# Fitting a helical minibinder to Cas2

A histidine sits on a helix of the CRISPR-associated endonuclease Cas2 from Pantoea, with leucines, an asparagine and several charged residues nearby. This mixed patch was the target for an 85-residue minibinder. Every binding outcome here came from scoring the interface of a predicted structure, so neither structures nor outcomes were measured.

Target sequence: MALYFVSYDLVKNKDYSKIIDELKRLGARRMLESYWCLTRPTSGESKNLRDHFKQFIDNDDRLVVSEVTDWAGFNMMDNPNNL

Starting binder: QEQEEEQEEEQEEQKEKEASSPRERRLRRHLRGALAWRRALAGMMREVAKKPAKNPKEKAEDYARLKRNFNATQAEIKRLRAQLQ

The predicted pose of the binder on its target:
């Protein structure tokens, strides 16, 4: 199992329900307002995850997918231990 | 095939809501996510296959990366279903 974090830039007055609903559908958990976590069976899925999630945002939005080997959080809405 | 996969995801979402234990709900949540991801990967593979090959090596590498993840997701689905039986 490999851990991935997904972050998108919040653009004022945009409706992000499309990417939020898709993240939830894939079983992701929301650590911060625009910072999410999920696990997949293998490492090396970041490019595929990025290519997928970019379909749910606008062309001028920003998106990063990271594969994570070590994390620490403070006062998060949720955390990777709950995946 | 795509319609069948969408129906399978919807049926699994319903089973997740009806799960009788936290462990079963967690496993069904993982299964629903894996089914959804398998469908997403299949869609991306179809789009890569359709595109003209301006760079055939890059196209082949993209398809192989998607296929590897698709196969891993298939194996995960089988494991999850076995745990739910």
């Amino acid at each position: 199992m490999a851990l991935y974090f997904v972050s998108y830039d919040l653009v004022k007055n945009k409706d992000y329900s499309k990417i939020i609903d898709e993240l939830k559908r894939l079983g992701a958990r929301r650590m911060l307002e625009s910072y999410w976590c999920l696990t997949r069976p293998t490492s090396g899925e970041s490019k595929n995850l990025r290519d997928h999630f970019k379909q749910f945002i606008d062309n001028d939005d920003r998106l990063v997918v990271s594969e994570v080997t070590d994390w620490a959080g403070f006062n998060m809405m949720d955390n990777p231990n709950n995946l | 095939q795509e319609q069948e996969e969408e129906q399978e995801e919807e049926q699994e979402e319903q089973k997740e809501k009806e799960a009788s234990s936290p462990r079963e709900r967690r496993l069904r949540r993982h299964l629903r996510g894996a089914l959804a991801w398998r469908r997403a990967l299949a869609g991306m593979m179809r789009e890569v296959a359709k595109k003209p090959a301006k760079n055939p090596k890059e196209k082949a590498e993209d398809y192989a990366r998607l296929k590897r993840n698709f196969n891993a997701t298939q194996a995960e689905i089988k494991r999850l279903r076995a745990q739910l039986q």

In the starting model, the binder's second helix lay across that histidine, H52, and the target's R25 and L26. Its third helix ran past target N48 and P41. Each trial made one or two substitutions in the incumbent, the best design up to that point, and was judged against it.

## Helix 2 and the target's leucines

In trial 1, the predicted effect of W37->V was to reduce binding sharply. The binder's tryptophan had rested against target L26, R40, N48, L49 and H52 while donating a hydrogen bond to E45. With valine, the binder could not be placed reliably. A small, branched side chain probably could not span that surface, and it had no counterpart to the indole NH.

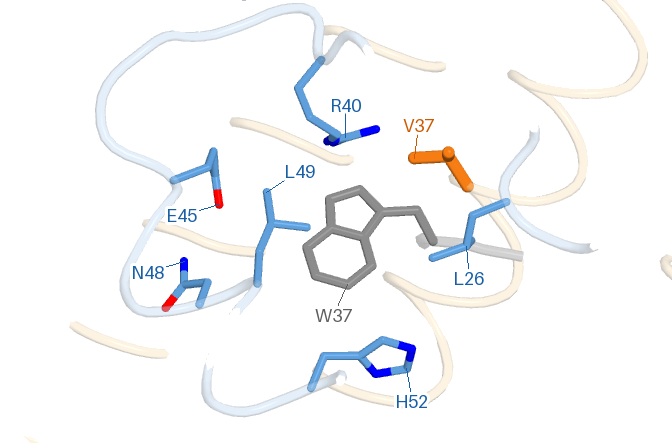
W37->V, with the old side chain in gray, the new one in orange, and target L26, R40, E45, N48, L49 and H52 in blue. Throughout, dashed lines are the polar contacts of just the one model drawn; the discussion ignores those that don't recur across predictions.

With H30->N/E47->K in place in trial 2, the binder's predicted hold tightened. Position 30 only grazed target L83 before and after. Binder E47 had lacked a steady partner, whereas the lysine formed a hydrogen bond with target Q55, and binder R32 gained one to the backbone of target K24. The long, hydrogen-donating lysine offered a plausible explanation, though this trial could not separate the substitutions. Both were carried forward.

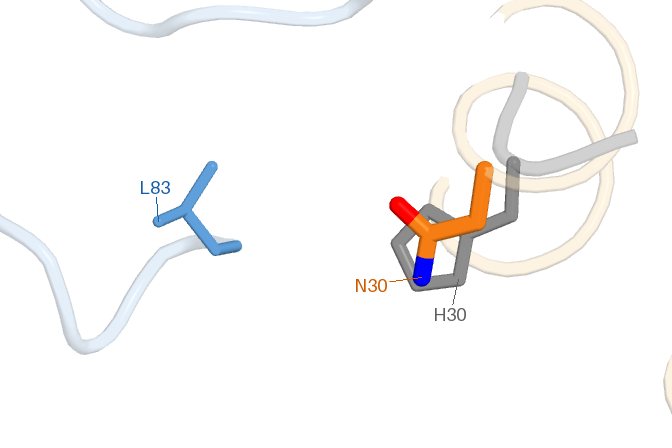
H30->N beside target L83.

## The flanking helices

In trial 3, E76->Y was predicted to benefit binding. On helix 3, the glutamate had lain against target P41, and tyrosine reached both P41 and M1. Binder A72 also settled against that proline, and binder R65 gained a salt bridge to target D51, while one between binder D62 and target K47 disappeared. An aromatic ring probably suited the nonpolar proline and methionine better than a carboxylate had. Y76 joined the incumbent.

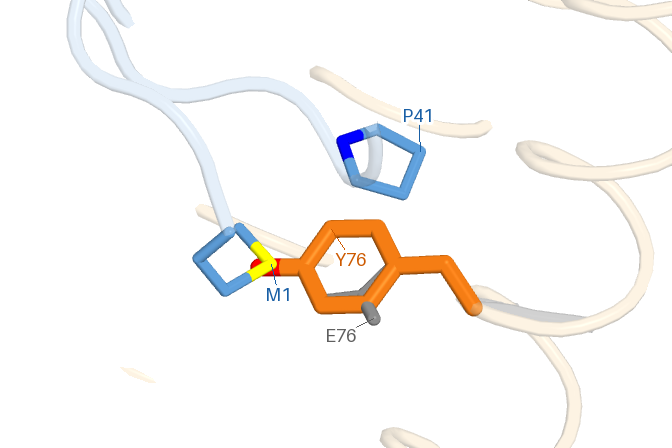
E76->Y with target M1 and P41.

The E6->K variant of trial 4 roughly kept its predicted affinity. Neither side chain at this helix 1 position made steady contact with the target, which probably explained why reversing the charge mattered so little. The incumbent retained E6.

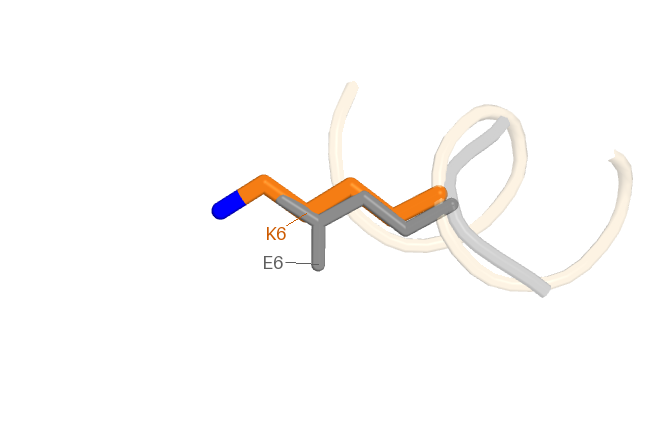
E6->K, with no target residue near enough to be drawn.

## Around target L26 and G27

What R26->A/W37->D did to modelled binding in trial 5 was reduce it greatly. Binder R26 had leaned on target L83, and W37 had covered the patch around target L26 and L49, but the variant had no dependable docked arrangement. Putting an aspartate beside leucines and target E45 was probably costly, although the arginine's loss may have contributed too.

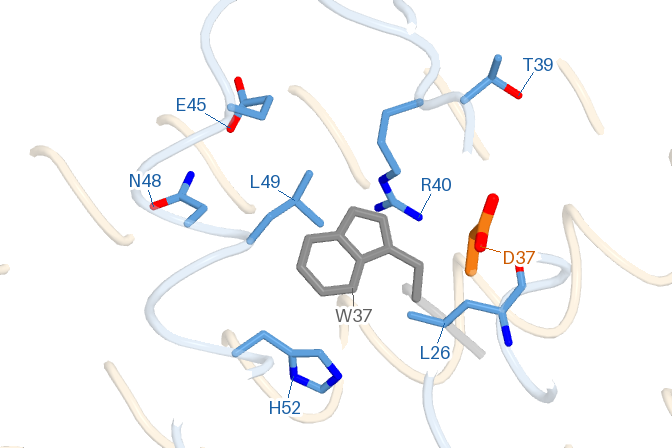
W37->D among target L26, T39, R40, E45, N48, L49 and H52.

Once G33->M was present, in trial 6, the predicted hold loosened drastically. The binder's glycine had skimmed target R25, L26, G27 and R40. Methionine pressed against L26 and G27, but binder R26, R29 and R32 lost their respective contacts with target L83, G27 and the K24 backbone. Glycine's lack of a side chain seemed to let helix 2 lie close enough for its neighbours to engage.

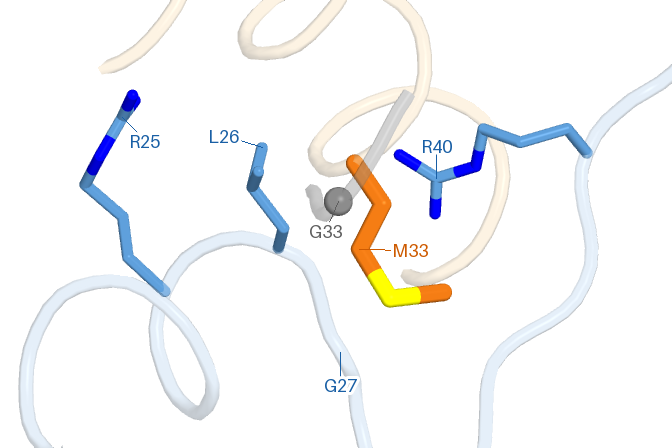
G33->M facing target R25, L26, G27 and R40.

## The target's chain ends and the central patch

Trial 7's N30->Q/Y76->E was predicted to be detrimental. Glutamine brushed target L83 much as asparagine had, and binder R26 gained a hydrogen bond to that residue's backbone. Glutamate at 76 kept target P41 but lost M1, while binder A72 and R29 came away from target P41 and G27, respectively. Given trial 3, removing the tyrosine was the likelier cause.

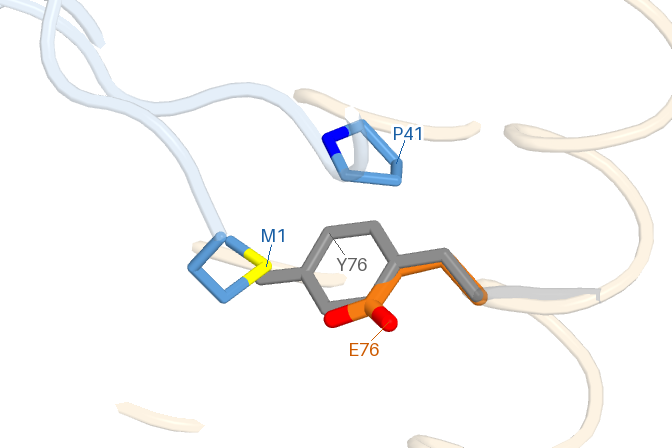
Y76->E next to target M1 and P41.

The W37->H/K47->G variant of trial 8 lost predicted affinity. Histidine retained only target L26 and R40 from the tryptophan's partners, and glycine gave up the hydrogen bond to target Q55. Binder T73 picked up a hydrogen bond to target R40. The decline was milder than with valine at 37, suggesting that a smaller aromatic ring could do part of the job, but each substitution's share remained unknown.

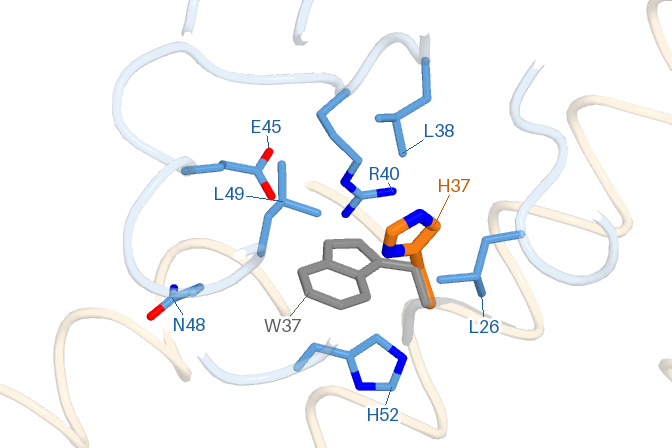
W37->H with target L26, L38, R40, E45, N48, L49 and H52.

In trial 9, N30->I did essentially nothing to computed binding. The faint contact between position 30 and target L83 vanished, and binder R26 traded its packing against L83 for a hydrogen bond to the backbone. Binder R29 and R32 lost their contacts with target G27 and K24. Similar losses had accompanied G33->M, so they alone probably did not explain that much larger drop. The incumbent kept N30.

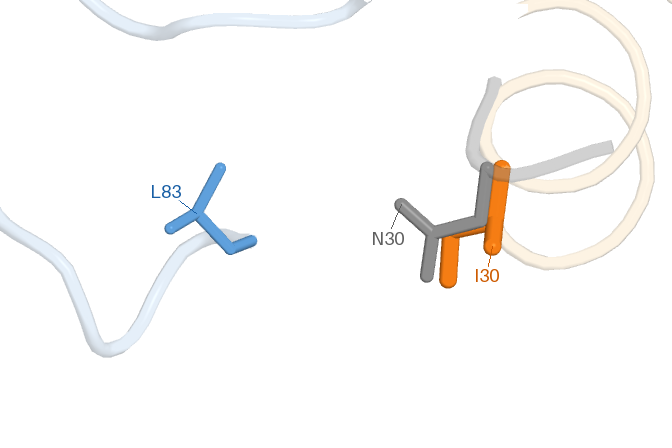
N30->I near target L83.

## Helix 3, from target P41 to N48

With Y76->L/R79->E in trial 10, the binder's predicted grip loosened. Leucine still lay against target M1 and P41, which binder R79 had lightly touched and E79 no longer did. Farther along, binder R65 lost its salt bridge to target D51 and a backbone hydrogen bond with N48. Leucine may have been a poorer fit than the ring, or the charge reversal may have hurt; the pair left this unresolved.

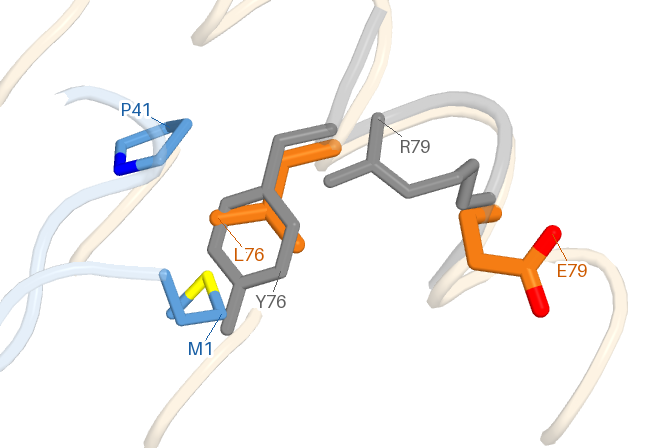
Y76->L/R79->E alongside target M1 and P41.

R26->H/R65->K, in trial 11, was expected to harm binding. Histidine preserved the contact with target L83. Binder R65, despite the nearby positive charge of target K47, had packed against K47 and N48, hydrogen-bonded to N48 and paired with D51. Lysine instead bonded to the backbone of target G44. Binder L66 and N69 also lost contacts with target N48, as did binder M44 with D51. Arginine's broad guanidinium group may have organized a network that a single amine could not, though it was never replaced alone.

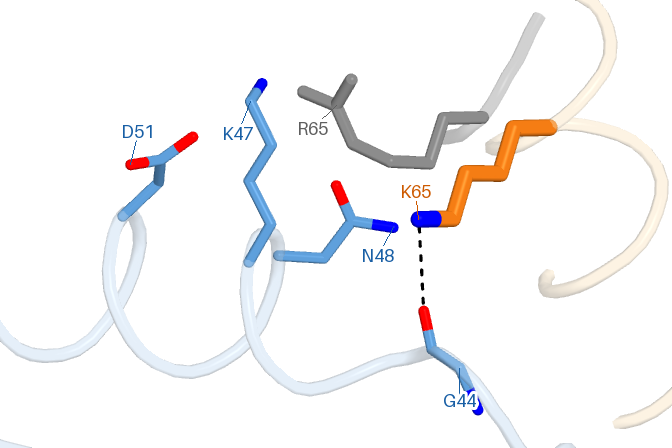
R65->K with target G44, K47, N48 and D51.

## The middle of helix 2

In trial 12, the A36->I variant lost modelled affinity. Alanine had sat against target R25, and isoleucine added L26. However, the salt bridge from binder E9 to target R25 disappeared, along with binder R32's hydrogen bond to target K24, and binder A72 shifted from target P41 to T42. The branched side chain apparently gained its extra contact by disturbing the surrounding fit.

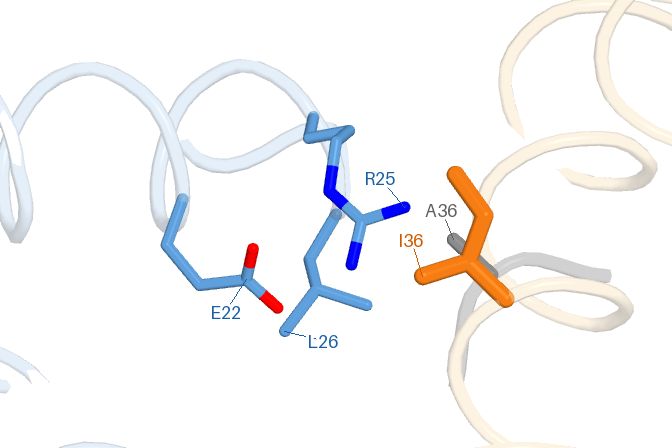
A36->I beside target E22, R25 and L26.

The computed effect of W37->S in trial 13 was a large reduction in binding. Serine and binder T73 each formed a hydrogen bond with target R40, but the tryptophan's broad packing and its bond to target E45 were gone. So was the salt bridge from binder R65 to target D51. New polar contacts seemed poor compensation for leaving the leucines uncovered.

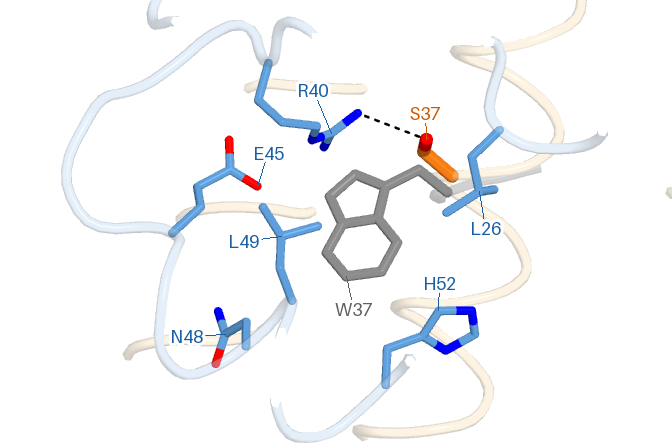
W37->S among target L26, R40, E45, N48, L49 and H52.

When G33->M/W37->S was present in trial 14, the predicted hold slackened severely. No trustworthy bound position emerged, so new contacts could not be read. Each substitution had been very damaging alone, and shrinking residue 37 evidently did not compensate for added bulk one helical turn away.

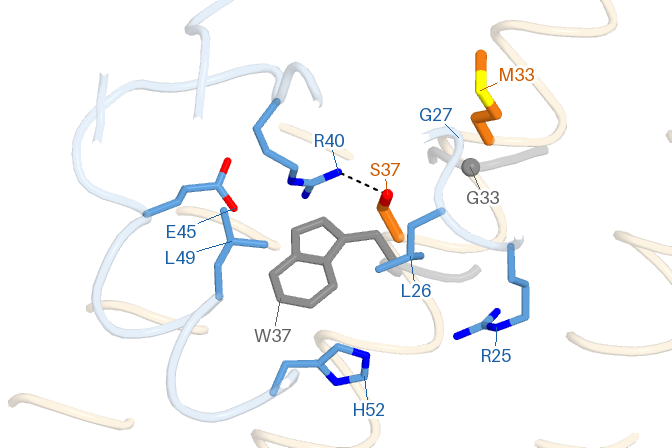
G33->M/W37->S with target R25, L26, G27, R40, E45, L49 and H52.

Trial 15's W37->I/L41->S was predicted to be highly detrimental. Binder L41 had made only glancing contact with target N48, far less than the tryptophan's reach across the site, and the variant's placement was uncertain. Together with the valine result, this suggested that hydrophobicity at 37 was insufficient without a broad ring, although losing L41 could also have unsettled the binder's own packing.

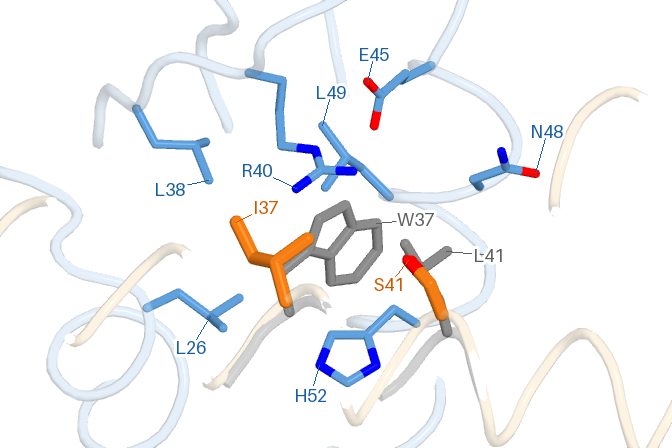
W37->I/L41->S near target L26, L38, R40, E45, N48, L49 and H52.

## Along target H52 and Q55

The A40->M/L66->I variant of trial 16 lost a great deal of predicted affinity. Methionine still touched target H52, as alanine had, but binder M44 lost both D51 and H52. Isoleucine at 66 scarcely reached target N48, and binder R65's backbone hydrogen bond with that residue disappeared. Crowding at 40, altered branching at 66, or both could have displaced these neighbours.

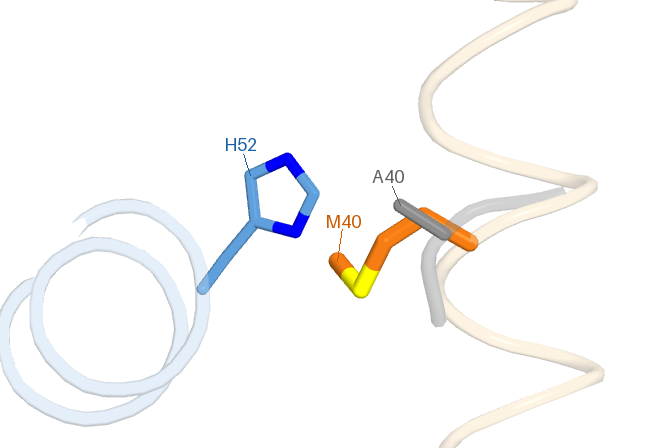
A40->M against target H52.

What M44->E did in trial 17 was reduce predicted binding. Methionine had stretched across target D51 and H52, whereas glutamate merely grazed Q55, and binder A40 also lost contact with H52. Repulsion from target D51 plausibly turned the new carboxylate away from a surface that a neutral, flexible chain could cover.

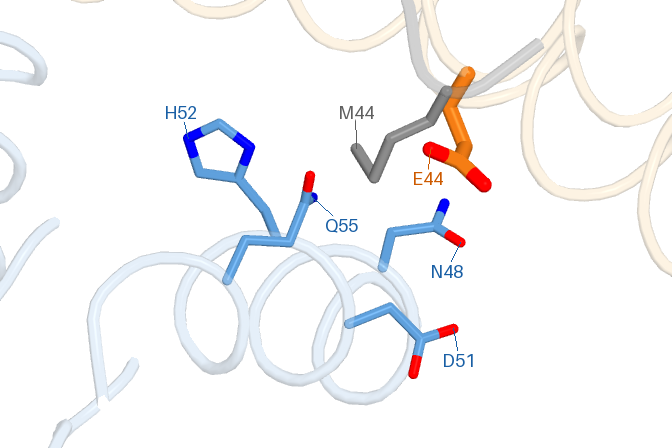
M44->E with target N48, D51, H52 and Q55.

With K47->E/Y76->E in trial 18, the modelled hold weakened. Restoring these starting residues removed the hydrogen bond to target Q55 and the contact with target M1, leaving position 76 against P41 alone. This agreed with trial 3 on the value of tyrosine, without isolating the lysine's contribution.

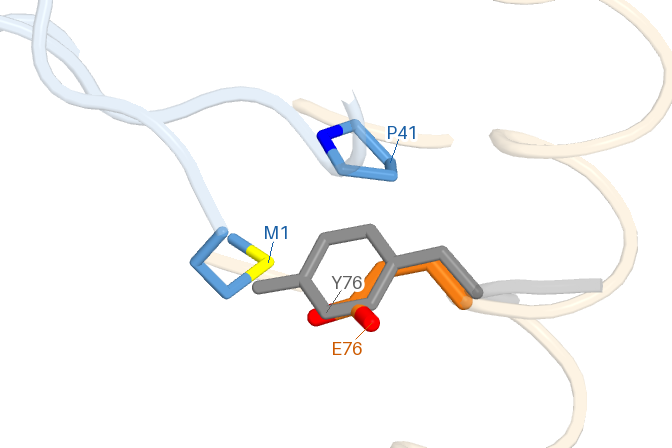
Y76->E beside target M1 and P41.

## The whole interface

The best design overall was the incumbent established in trial 3, carrying H30->N/E47->K/E76->Y. It was predicted to bind better than the starting design, with moderate confidence in its modelled interface.

Final binder: QEQEEEQEEEQEEQKEKEASSPRERRLRRNLRGALAWRRALAGMMRKVAKKPAKNPKEKAEDYARLKRNFNATQAYIKRLRAQLQ

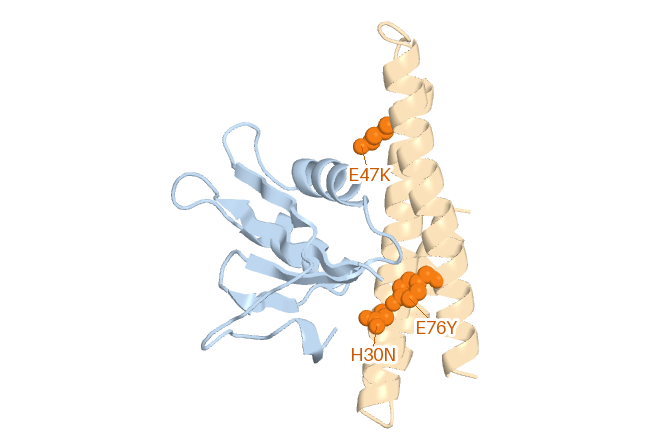
The final complex, with the target in pale blue, the binder in pale orange and the side chains from H30->N/E47->K/E76->Y as orange spheres.

The predictions favored a binder anchored by tryptophan at 37, covering target L26, R40, N48, L49 and H52 and donating a hydrogen bond to E45. Around it they favored small residues: glycine at 33, alanine at 36 and, less certainly, alanine at 40. Neutral methionine at 44 suited target D51 and H52, and tyrosine at 76 suited target M1 and P41.

Paired substitutions gave more tentative support to arginine at 65 and leucine at 66 around target N48, and to lysine at 47 reaching target Q55. Binder positions 6 and 30 tolerated the single substitutions tried. The changes to avoid, by these predictions, were a smaller residue at 37, extra bulk where helix 2 lay close to the target, and glutamate at 44 or 76.